A nanobody against a bacterial pterin-4-alpha-carbinolamine dehydratase: changes at the interface

The surface this nanobody covers is a mixed one: several strands carrying polar, greasy and charged side chains, flanked by loops rich in serine and threonine. It belongs to a putative pterin-4-alpha-carbinolamine dehydratase from bacteria, and the sequence shown may be one domain of it. The structures are predicted, and every effect on binding is a computational verdict, drawn from how a structure prediction model rates the interface; nothing here is measured.

Target sequence: MPGRGKRAKAPAKAKAGKSTSGLTGWNKVSGRDAIAKTFVFPDFNQAFSFMGRVAMEAERLGHHPEWRNDYNRVEVTLTTHKVGRVTSRDIAFAKIIDQLAGLA

Starting nanobody: DVQLVESGGGLVQPGGSLRLSCAASGRTVSRYVMGWFRQAPGKEREFVVAILSDGRTLDAVSLEGRFTISRDNAKNTVYLQINSLRPEDTAVYYCASSSRRPEFLWSLEEGYEYWGQGTLVTVSS

Predicted structure:
């Protein structure tokens, strides 16, 4: 009798990146697996410049935010649409976005 | 006159749990955004969680899900459940109620018009 075909079924666990402990100012909204943060700048030019820098990184990473701009404010929302939840890609991108907000 | 009165603070052991209450008067908690903030010694006040009028919640991700907001509309009260308490959770906890402001301000102090006097939570080390 042939042995049963044993397939090693790897646990379907996405390896989370670093925890969210360093994501100051980022928030979760219930009913949706996403994180969001509002960035406030001195004026529209600086808000738009920030958006331009984020857009360039989004394209390089192949990972794009949902966002809106209201004059000097930019609300950024991150989730991994393919799986409908926050993943390590979103957390890594959030850290990059925080660094870009520090550039005047 | 809107009044918010926090209660339930006290001395707790690490790893324990605590539920804070915020009794509201002059405003119906289900019609406004209700939030919790905290201020640790020597630090700025920081956002913890909020519950929106439609029942959605907004949670600071840096707190990693240890803080849960709920409300009891019949008692016009919101609650903060704090689990897995750590020494760094030692702070004065404030209840706040929103003004009519854009939704993205609800994790910031400027999104809130009315504030309680706070209740102290001390986690022994």
């Amino acid at each position: 009798m042939p042995g049963r075909g044993k397939r090693a079924k790897a646990p379907a666990k996405a390896k989370a990146g670093k925890s969210t402990s360093g994501l100051t100012g980022w928030n979760k909204v219930s009913g949706r697996d996403a994180i969001a943060k509002t960035f406030v700048f001195p004026d529209f030019n600086q808000a738009f410049s920030f958006m331009g820098r984020v857009a360039m990184e989004a394209e390089r990473l192949g990972h794009h935010p949902e966002w809106r701009n209201d004059y000097n404010r930019v609300e950024v929302t991150l989730t991994t649409h393919k799986v409908g939840r926050v993943t390590s890609r979103d957390i890594a991108f959030a850290k990059i976005i925080d660094q870009l907000a520090g550039l005047a | 006159d809107v009044q918010l009165v926090e209660s339930g603070g006290g001395l707790v052991q690490p790893g324990g749990s605590l539920r804070l209450s915020c009794a509201a008067s002059g405003r119906t908690v289900s019609r406004y955004v209700m939030g919790w903030f905290r201020q640790a010694p020597g630090k700025e006040r920081e956002f913890v969680v909020a519950i929106l009028s439609d029942g959605r919640t907004l949670d600071a991700v840096s707190l990693e899900g240890r803080f849960t907001i709920s409300r009891d509309n019949a008692k016009n009260t919101v609650y903060l459940q704090i689990n897995s308490l750590r020494p760094e959770d030692t702070a004065v906890y404030y209840c706040a109620s929103s003004s009519r402001r854009p939704e993205f301000l609800w994790s910031l102090e400027e999104g809130y018009e009315y504030w309680g006097q706070g209740t102290l939570v001390t986690v022994s080390s």

Numbering simply counts along each chain, not by an antibody scheme. On the target, N27, K28 and V29 lie in one strand, S30 in a loop, A36 and T38 in another strand, and R68, R73 and E75 in strands that add charge. In the starting design, the binder's CDR2 and the framework just after it run along T20 to S30: T57 and D59 pair backbone to backbone with S30 and K28, L58 packs on N27, and V61 packs on several residues, W26 among them. From CDR3, F104 covers T38, R73 and E75, while S107 hydrogen-bonds to N27.

Q: L58, in CDR2, rests its greasy side chain on the target's N27. What does the change L58->F do?

A: The mutant underperforms the starting design in silico, so L58 stays. The model no longer places F58 with confidence. A likely reason is size: the aromatic ring is bulkier than leucine and may not fit where L58 lies.

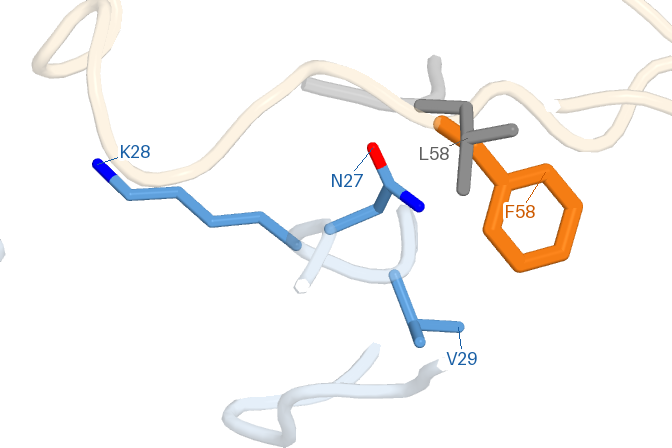
Close-up of L58->F near target residues N27, K28 and V29, with the old side chain gray, the new one orange and the target's residues blue. Each close-up shows one of several predicted models, with close polar atoms joined by dashes; the text counts only contacts that most of the models share.

Q: W106 sits in CDR3 but makes no steady contact with the target. What follows from W106->L?

A: Predicted affinity increases, and the mutant becomes the best design so far. L106 doesn't touch the target either. Elsewhere, L58 now also packs on V29 and L108 on T38, while T57 loses a backbone hydrogen bond to S30 and V61 loses I35. Perhaps the smaller side chain lets the loop settle differently, but the contacts don't settle the matter.

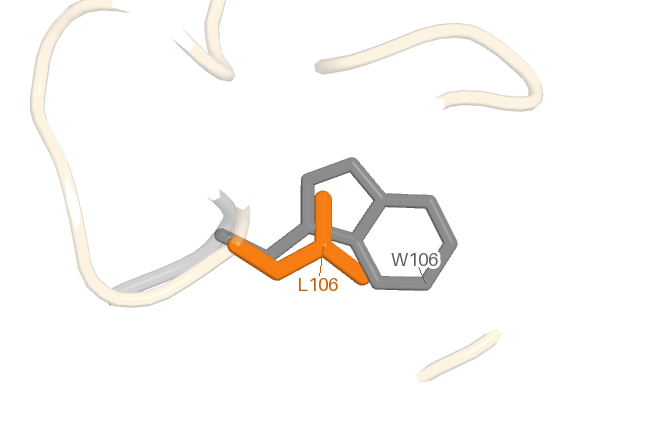
Close-up of W106->L, with no target residue close enough to be drawn.

Q: Three CDR3 residues change together in F104->Y/L105->I/S107->F. F104 packs on the target's T38, R68, R73 and E75 and makes a backbone hydrogen bond to T38; L105 packs on R73; S107 hydrogen-bonds to N27. How does the mutant fare?

A: It ranks far lower than the best design so far, which is kept. None of the three new residues has a trustworthy placement. Swapping small, polar S107 for a large aromatic may cost the bond to N27, but the changes come as a set and the blame can't be divided.

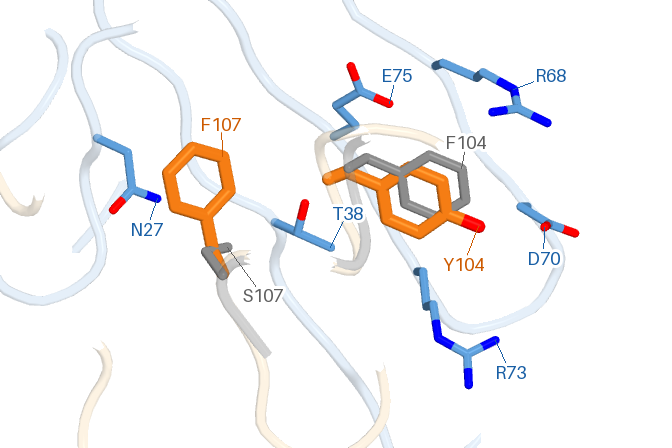
Close-up of F104->Y and S107->F, laid onto the earlier design's pose, near target residues N27, T38, R68, D70, R73 and E75.

Q: E103, the CDR3 residue just before F104, only grazes the target's V29. Does E103->P matter?

A: Hardly: the mutant ranks level with the best design so far, which stays in place. P103 has no lasting contact of its own, though T57 regains its backbone hydrogen bond to S30. With so little contact at this position before or after, a small effect is unsurprising.

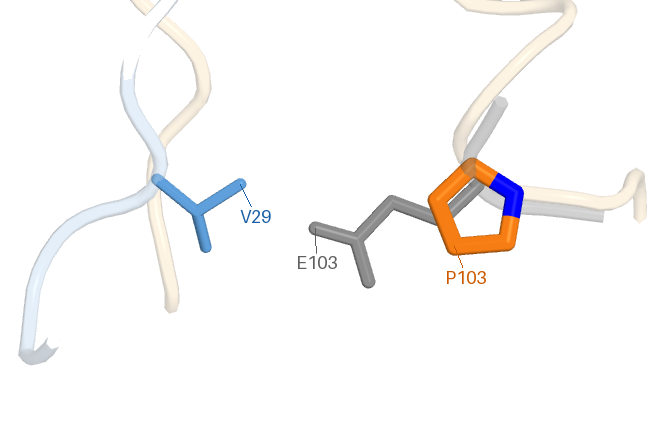
Close-up of E103->P near target residue V29.

Q: D59->F/F104->R/L105->D spans two loops. D59, in CDR2, pairs backbone to backbone with the target's K28; F104 covers T38, R68, R73 and E75; L105 packs on R73. What is the result?

A: The mutant is computed to be strongly unfavorable and is set aside. The model loses confidence in all three positions. An arginine at 104 would bring positive charge toward R68 and R73, which could repel it, yet no single change can be held responsible.

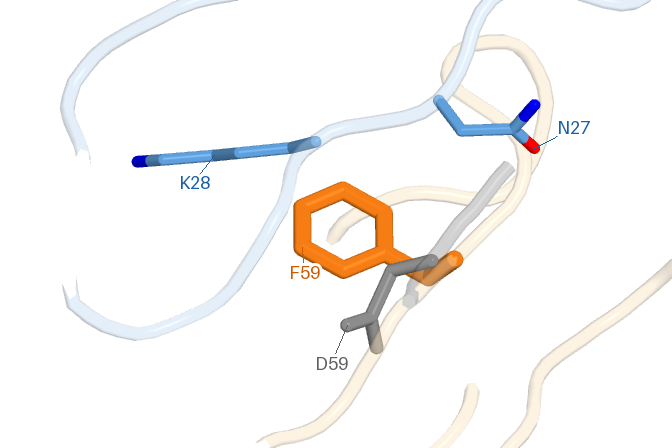
Close-up of D59->F, laid onto the earlier design's pose, near target residues N27 and K28.

Q: In R56->L/T57->S/F104->I, R56 grazes the target's V29 and S30, T57 pairs with S30 through its backbone, and F104 packs on T38, R68, R73 and E75. Can smaller side chains do the same work?

A: Not here: predicted affinity decreases, and the best design so far is unchanged. S57 keeps the pairing with S30 and even adds a backbone hydrogen bond, and L56 still grazes S30. I104 holds T38 and E75 but loses R68 and R73. The smaller side chain at 104 may cover less of the target, though this mutant doesn't isolate it.

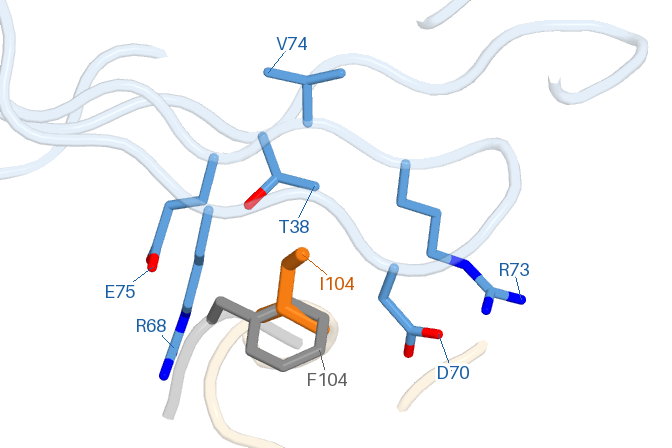
Close-up of F104->I near target residues T38, R68, D70, R73, V74 and E75.

Q: D59->Q/S107->R/E110->D touches three polar contacts: D59's backbone pairing with K28, S107's hydrogen bond to N27, and a salt bridge from E110, in CDR3, to the target's R73. What happens?

A: The mutant ranks far lower, so none of the three is carried forward. The new residues lack any confident placement. S107->R puts a long, charged side chain where a small one sits, a plausible source of trouble, but the three effects can't be separated.

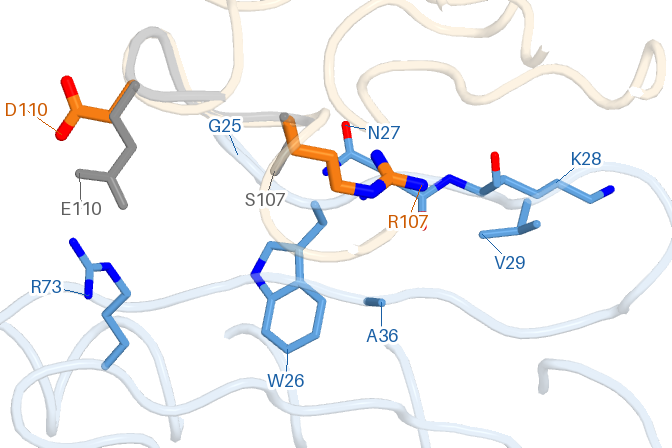
Close-up of E110->D and S107->R, laid onto the earlier design's pose, near target residues G25, W26, N27, K28, V29, A36 and R73.

Q: Now E110->D on its own. The charge stays negative and the side chain gets shorter. Is the salt bridge to R73 kept?

A: The mutant is computed to be unfavorable, and E110 remains. D110 has no steady contact with the target. T57 and V61 regain contacts with S30 and I35, but L58 loses V29 and L108 loses T38. Aspartate's shorter reach probably explains the missing salt bridge.

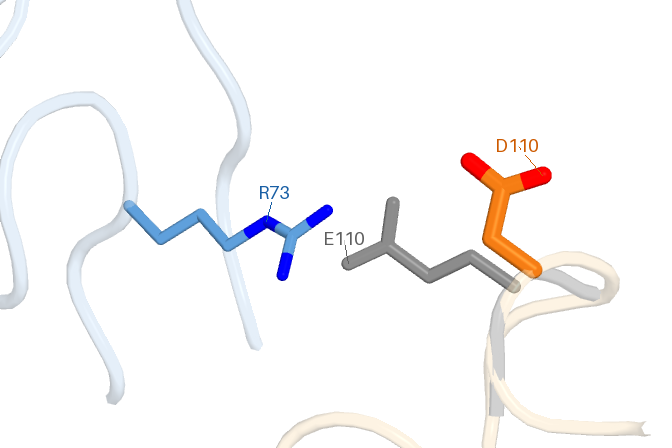
Close-up of E110->D near target residue R73.

Q: L108, late in CDR3, packs on the target's T38. Would a larger greasy residue, L108->F, serve better?

A: It underperforms the best design so far in silico, and leucine stays. F108 does still pack on T38, and T57 and V61 pick up contacts. But F104 loses its backbone hydrogen bond to T38, and S62 no longer packs on S21. The extra bulk may disturb its neighbors.

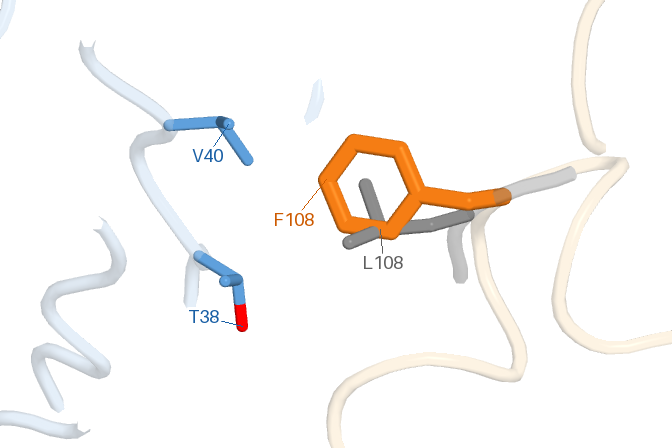
Close-up of L108->F near target residues T38 and V40.

Q: R31->S/P102->D/E109->V joins a CDR1 residue to two in CDR3, none of which steadily contacts the target. What do the three do together?

A: The mutant outperforms its parent in silico and becomes the best design so far. D102 forms a salt bridge with the target's R68, though it also sits near the like charge of E75. S31 and V109 stay clear of the target. F104 now packs on A36, T57 regains its backbone bond to S30, and L108 lets go of T38. The new salt bridge is a reasonable candidate for the gain, but it isn't tested alone.

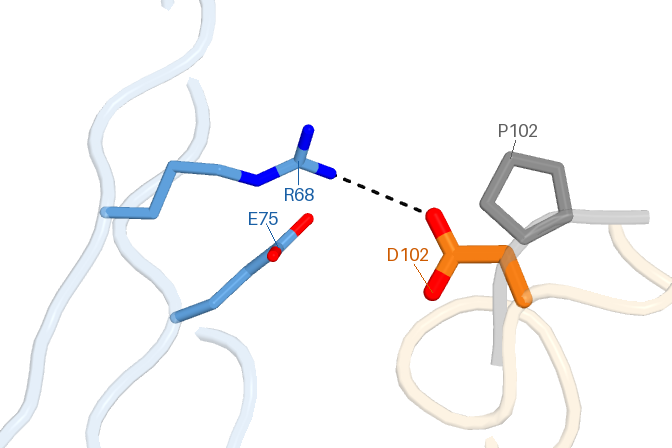
Close-up of P102->D near target residues R68 and E75.

Q: D102->E/L105->M/E110->R starts from D102's salt bridge with R68, L105's packing on R73, and an E110 that now only grazes R73. Is a longer acid at 102 as good?

A: Not in this company: the mutant ranks lower and is dropped. E102 makes no steady contact, M105 still packs on R73, and R110 just brushes V40. F104 shifts from A36 toward R68 and D70. The lost salt bridge may contribute, but three changes share the result.

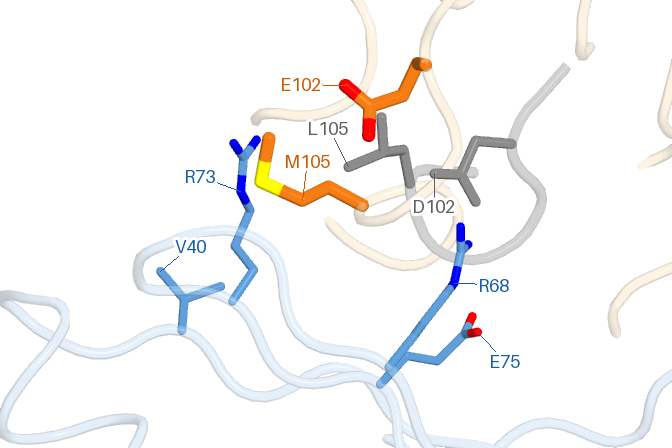
Close-up of L105->M and D102->E near target residues V40, R68, R73 and E75.

Q: R56, in CDR2, now packs on the target's V29. Since V29 is greasy, does uncharged R56->M suit it?

A: Predicted affinity decreases, and arginine is kept. M56 merely skims V29 and S30. Greasy character alone seems not to replace the contact that the longer arginine makes.

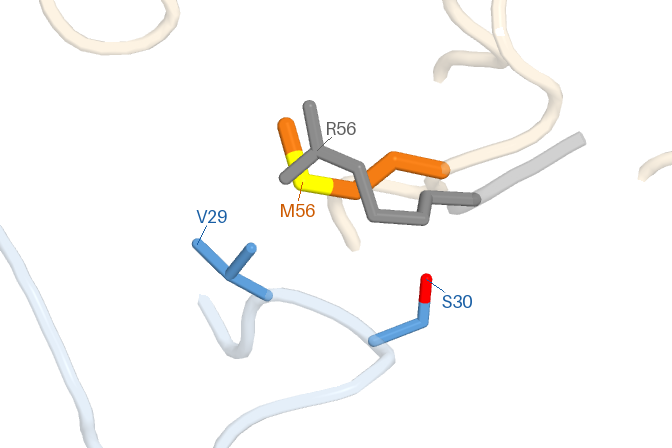
Close-up of R56->M near target residues V29 and S30.

Q: F104 now packs on the target's A36 and E75, with its backbone bonded to T38. What if the ring gives way to a small polar side chain, F104->N?

A: The mutant ranks far lower, and F104 stays. N104 keeps the backbone bond to T38 and gains a hydrogen bond to E75, yet it no longer packs on A36. One new polar contact apparently doesn't make up for the lost aromatic surface.

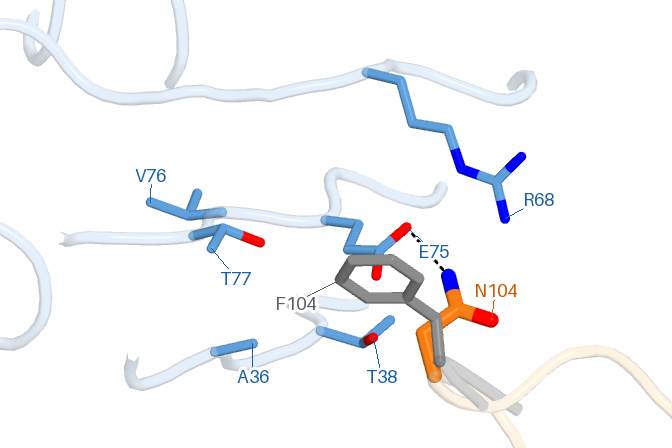
Close-up of F104->N near target residues A36, T38, R68, E75, V76 and T77.

Q: Then does F104->L, which keeps the greasy character but drops the ring, hold up?

A: It is computed to be heavily unfavorable, so phenylalanine remains. L104 retains the backbone bond to T38 and the packing on E75, but A36 is again uncovered. The larger, flat ring probably fills this site in a way leucine can't.

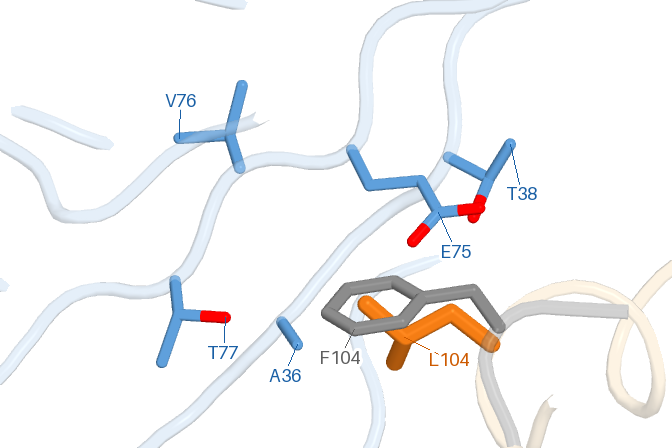
Close-up of F104->L near target residues A36, T38, E75, V76 and T77.

Q: L58 packs on both N27 and V29 of the target. Can L58->Y, an aromatic with a hydroxyl, take its place?

A: The mutant falls far below the best design so far, which is retained. Y58 has no reliable placement. As with phenylalanine here, aromatic bulk looks like the likely problem.

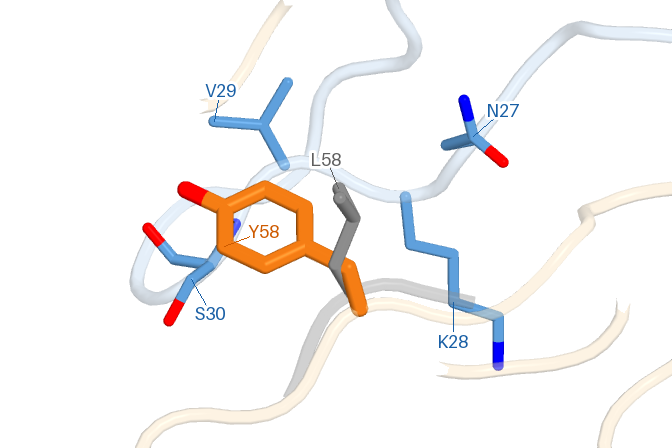
Close-up of L58->Y near target residues N27, K28, V29 and S30.

Q: R56 packs on V29, beside the backbone pairing of T57 with S30. What does R56->H bring?

A: It underperforms in silico, and R56 stays. H56 only grazes S30, and T57 loses both its backbone bonds to S30. E103 gains a bond to the backbone of S30 and L108 regains T38, without rescuing the ranking. The shorter side chain likely can't cover V29 as arginine does.

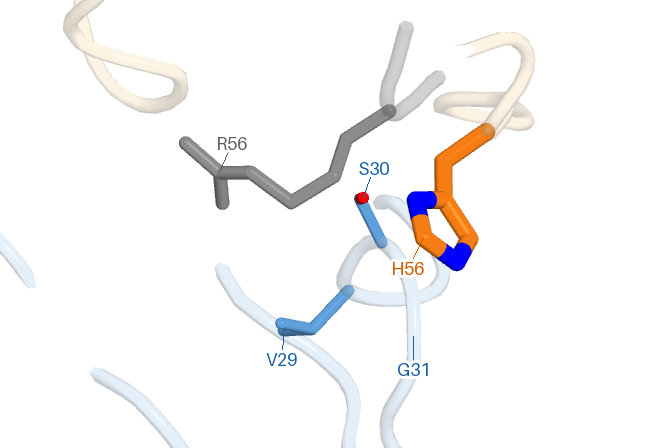
Close-up of R56->H near target residues V29, S30 and G31.

Q: D59->L/F104->I/S107->R alters D59, paired with K28; F104, on A36, E75 and T38; and S107, bonded to N27. How does this combination rank?

A: Much lower, so the best design so far stands. The model can't place any of the three with confidence. Losing the ring at 104 is a plausible part of it, but the other two changes may weigh as much.

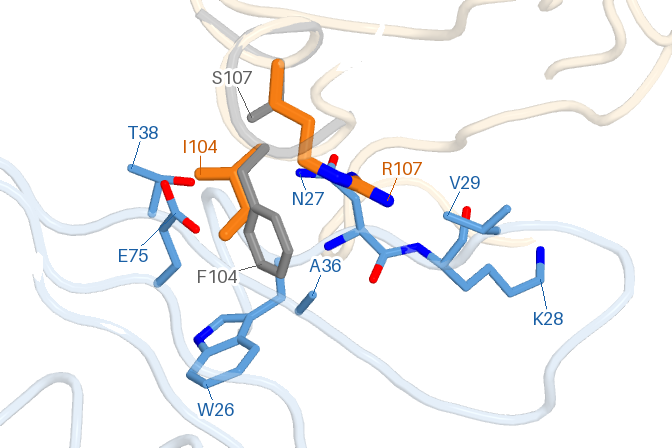
Close-up of F104->I and S107->R, laid onto the earlier design's pose, near target residues W26, N27, K28, V29, A36, T38 and E75.

Q: E103->P returns, now in a design that carries L106, S31, D102 and V109. E103 still only grazes V29. Is the answer the same?

A: No: this time predicted affinity increases, and the mutant becomes the best design so far. P103 packs on V29 and L108 regains T38, while S107 loses its hydrogen bond to N27. An uncharged side chain plausibly suits greasy V29 better than glutamate, but the earlier tie shows that the benefit depends on the surroundings.

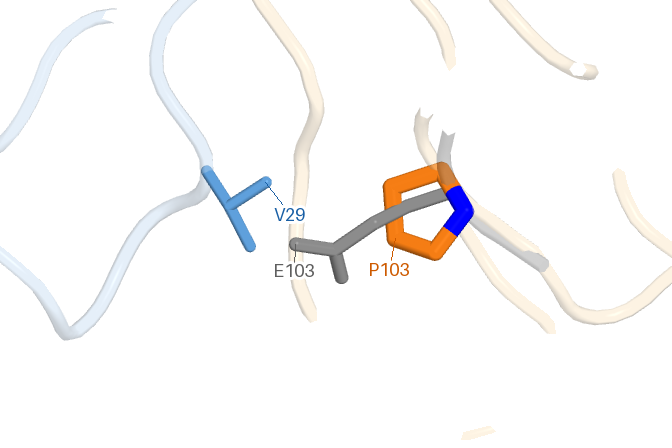
Close-up of E103->P near target residue V29.

Q: R56->H/L58->E/D59->Y rewrites much of CDR2, where R56 packs on V29, L58 on N27 and V29, and D59 pairs with K28. Does the strand contact survive?

A: The mutant ranks far lower and is rejected. All three new residues lack a confident placement. Putting a charged glutamate where L58 meets V29 is a likely handicap, though the changes aren't separated.

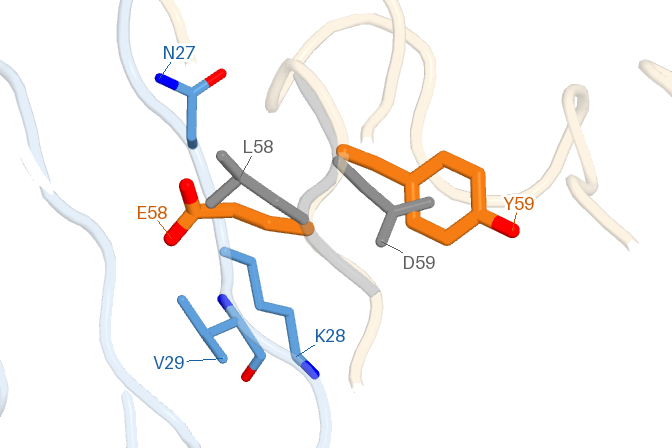
Close-up of L58->E and D59->Y, laid onto the earlier design's pose, near target residues N27, K28 and V29.

The best design overall is therefore the one carrying R31->S, P102->D, E103->P, W106->L and E109->V, and it ranks far higher than the start in silico.

Final nanobody: DVQLVESGGGLVQPGGSLRLSCAASGRTVSSYVMGWFRQAPGKEREFVVAILSDGRTLDAVSLEGRFTISRDNAKNTVYLQINSLRPEDTAVYYCASSSRRDPFLLSLVEGYEYWGQGTLVTVSS

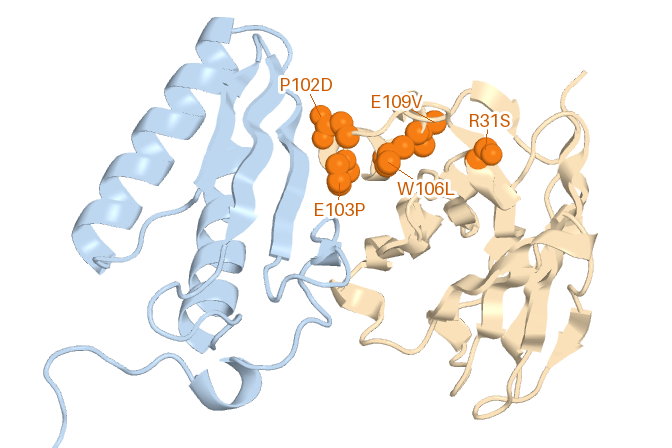
The whole final complex, with the target pale blue, the binder pale orange, and the side chains that differ from the start as orange spheres.

What does this target want from a binder? The predictions favor a large aromatic at 104, where phenylalanine packs on A36 and E75 while its backbone bonds to T38; asparagine and leucine alone each cost a great deal, even with that bond intact. At 58 they favor leucine, a mid-sized greasy side chain for N27 and V29, over phenylalanine or tyrosine. At 56 they favor arginine, whose contact with V29 neither methionine nor histidine reproduces. At 108, leucine is preferred to phenylalanine against T38.

Some lessons are less certain. Proline at 103 helps only in the later design, where it reaches V29. Aspartate at 102 arrives in a favorable group, but its salt bridge with R68 is not among the final design's contacts, and E75 lies close by, so its own worth is open. Glutamate at 110 beats aspartate when it bridges to R73, a contact that later fades. D59 and S107 change only in groups, all of them strongly unfavorable, so caution there is sensible but unproven. Leucine at 106 shows that a residue away from the target can still matter. Overall, the predictions favor keeping the CDR2 backbone pairing with K28 and S30, and avoiding aromatic bulk at 58 and the loss of the ring at 104.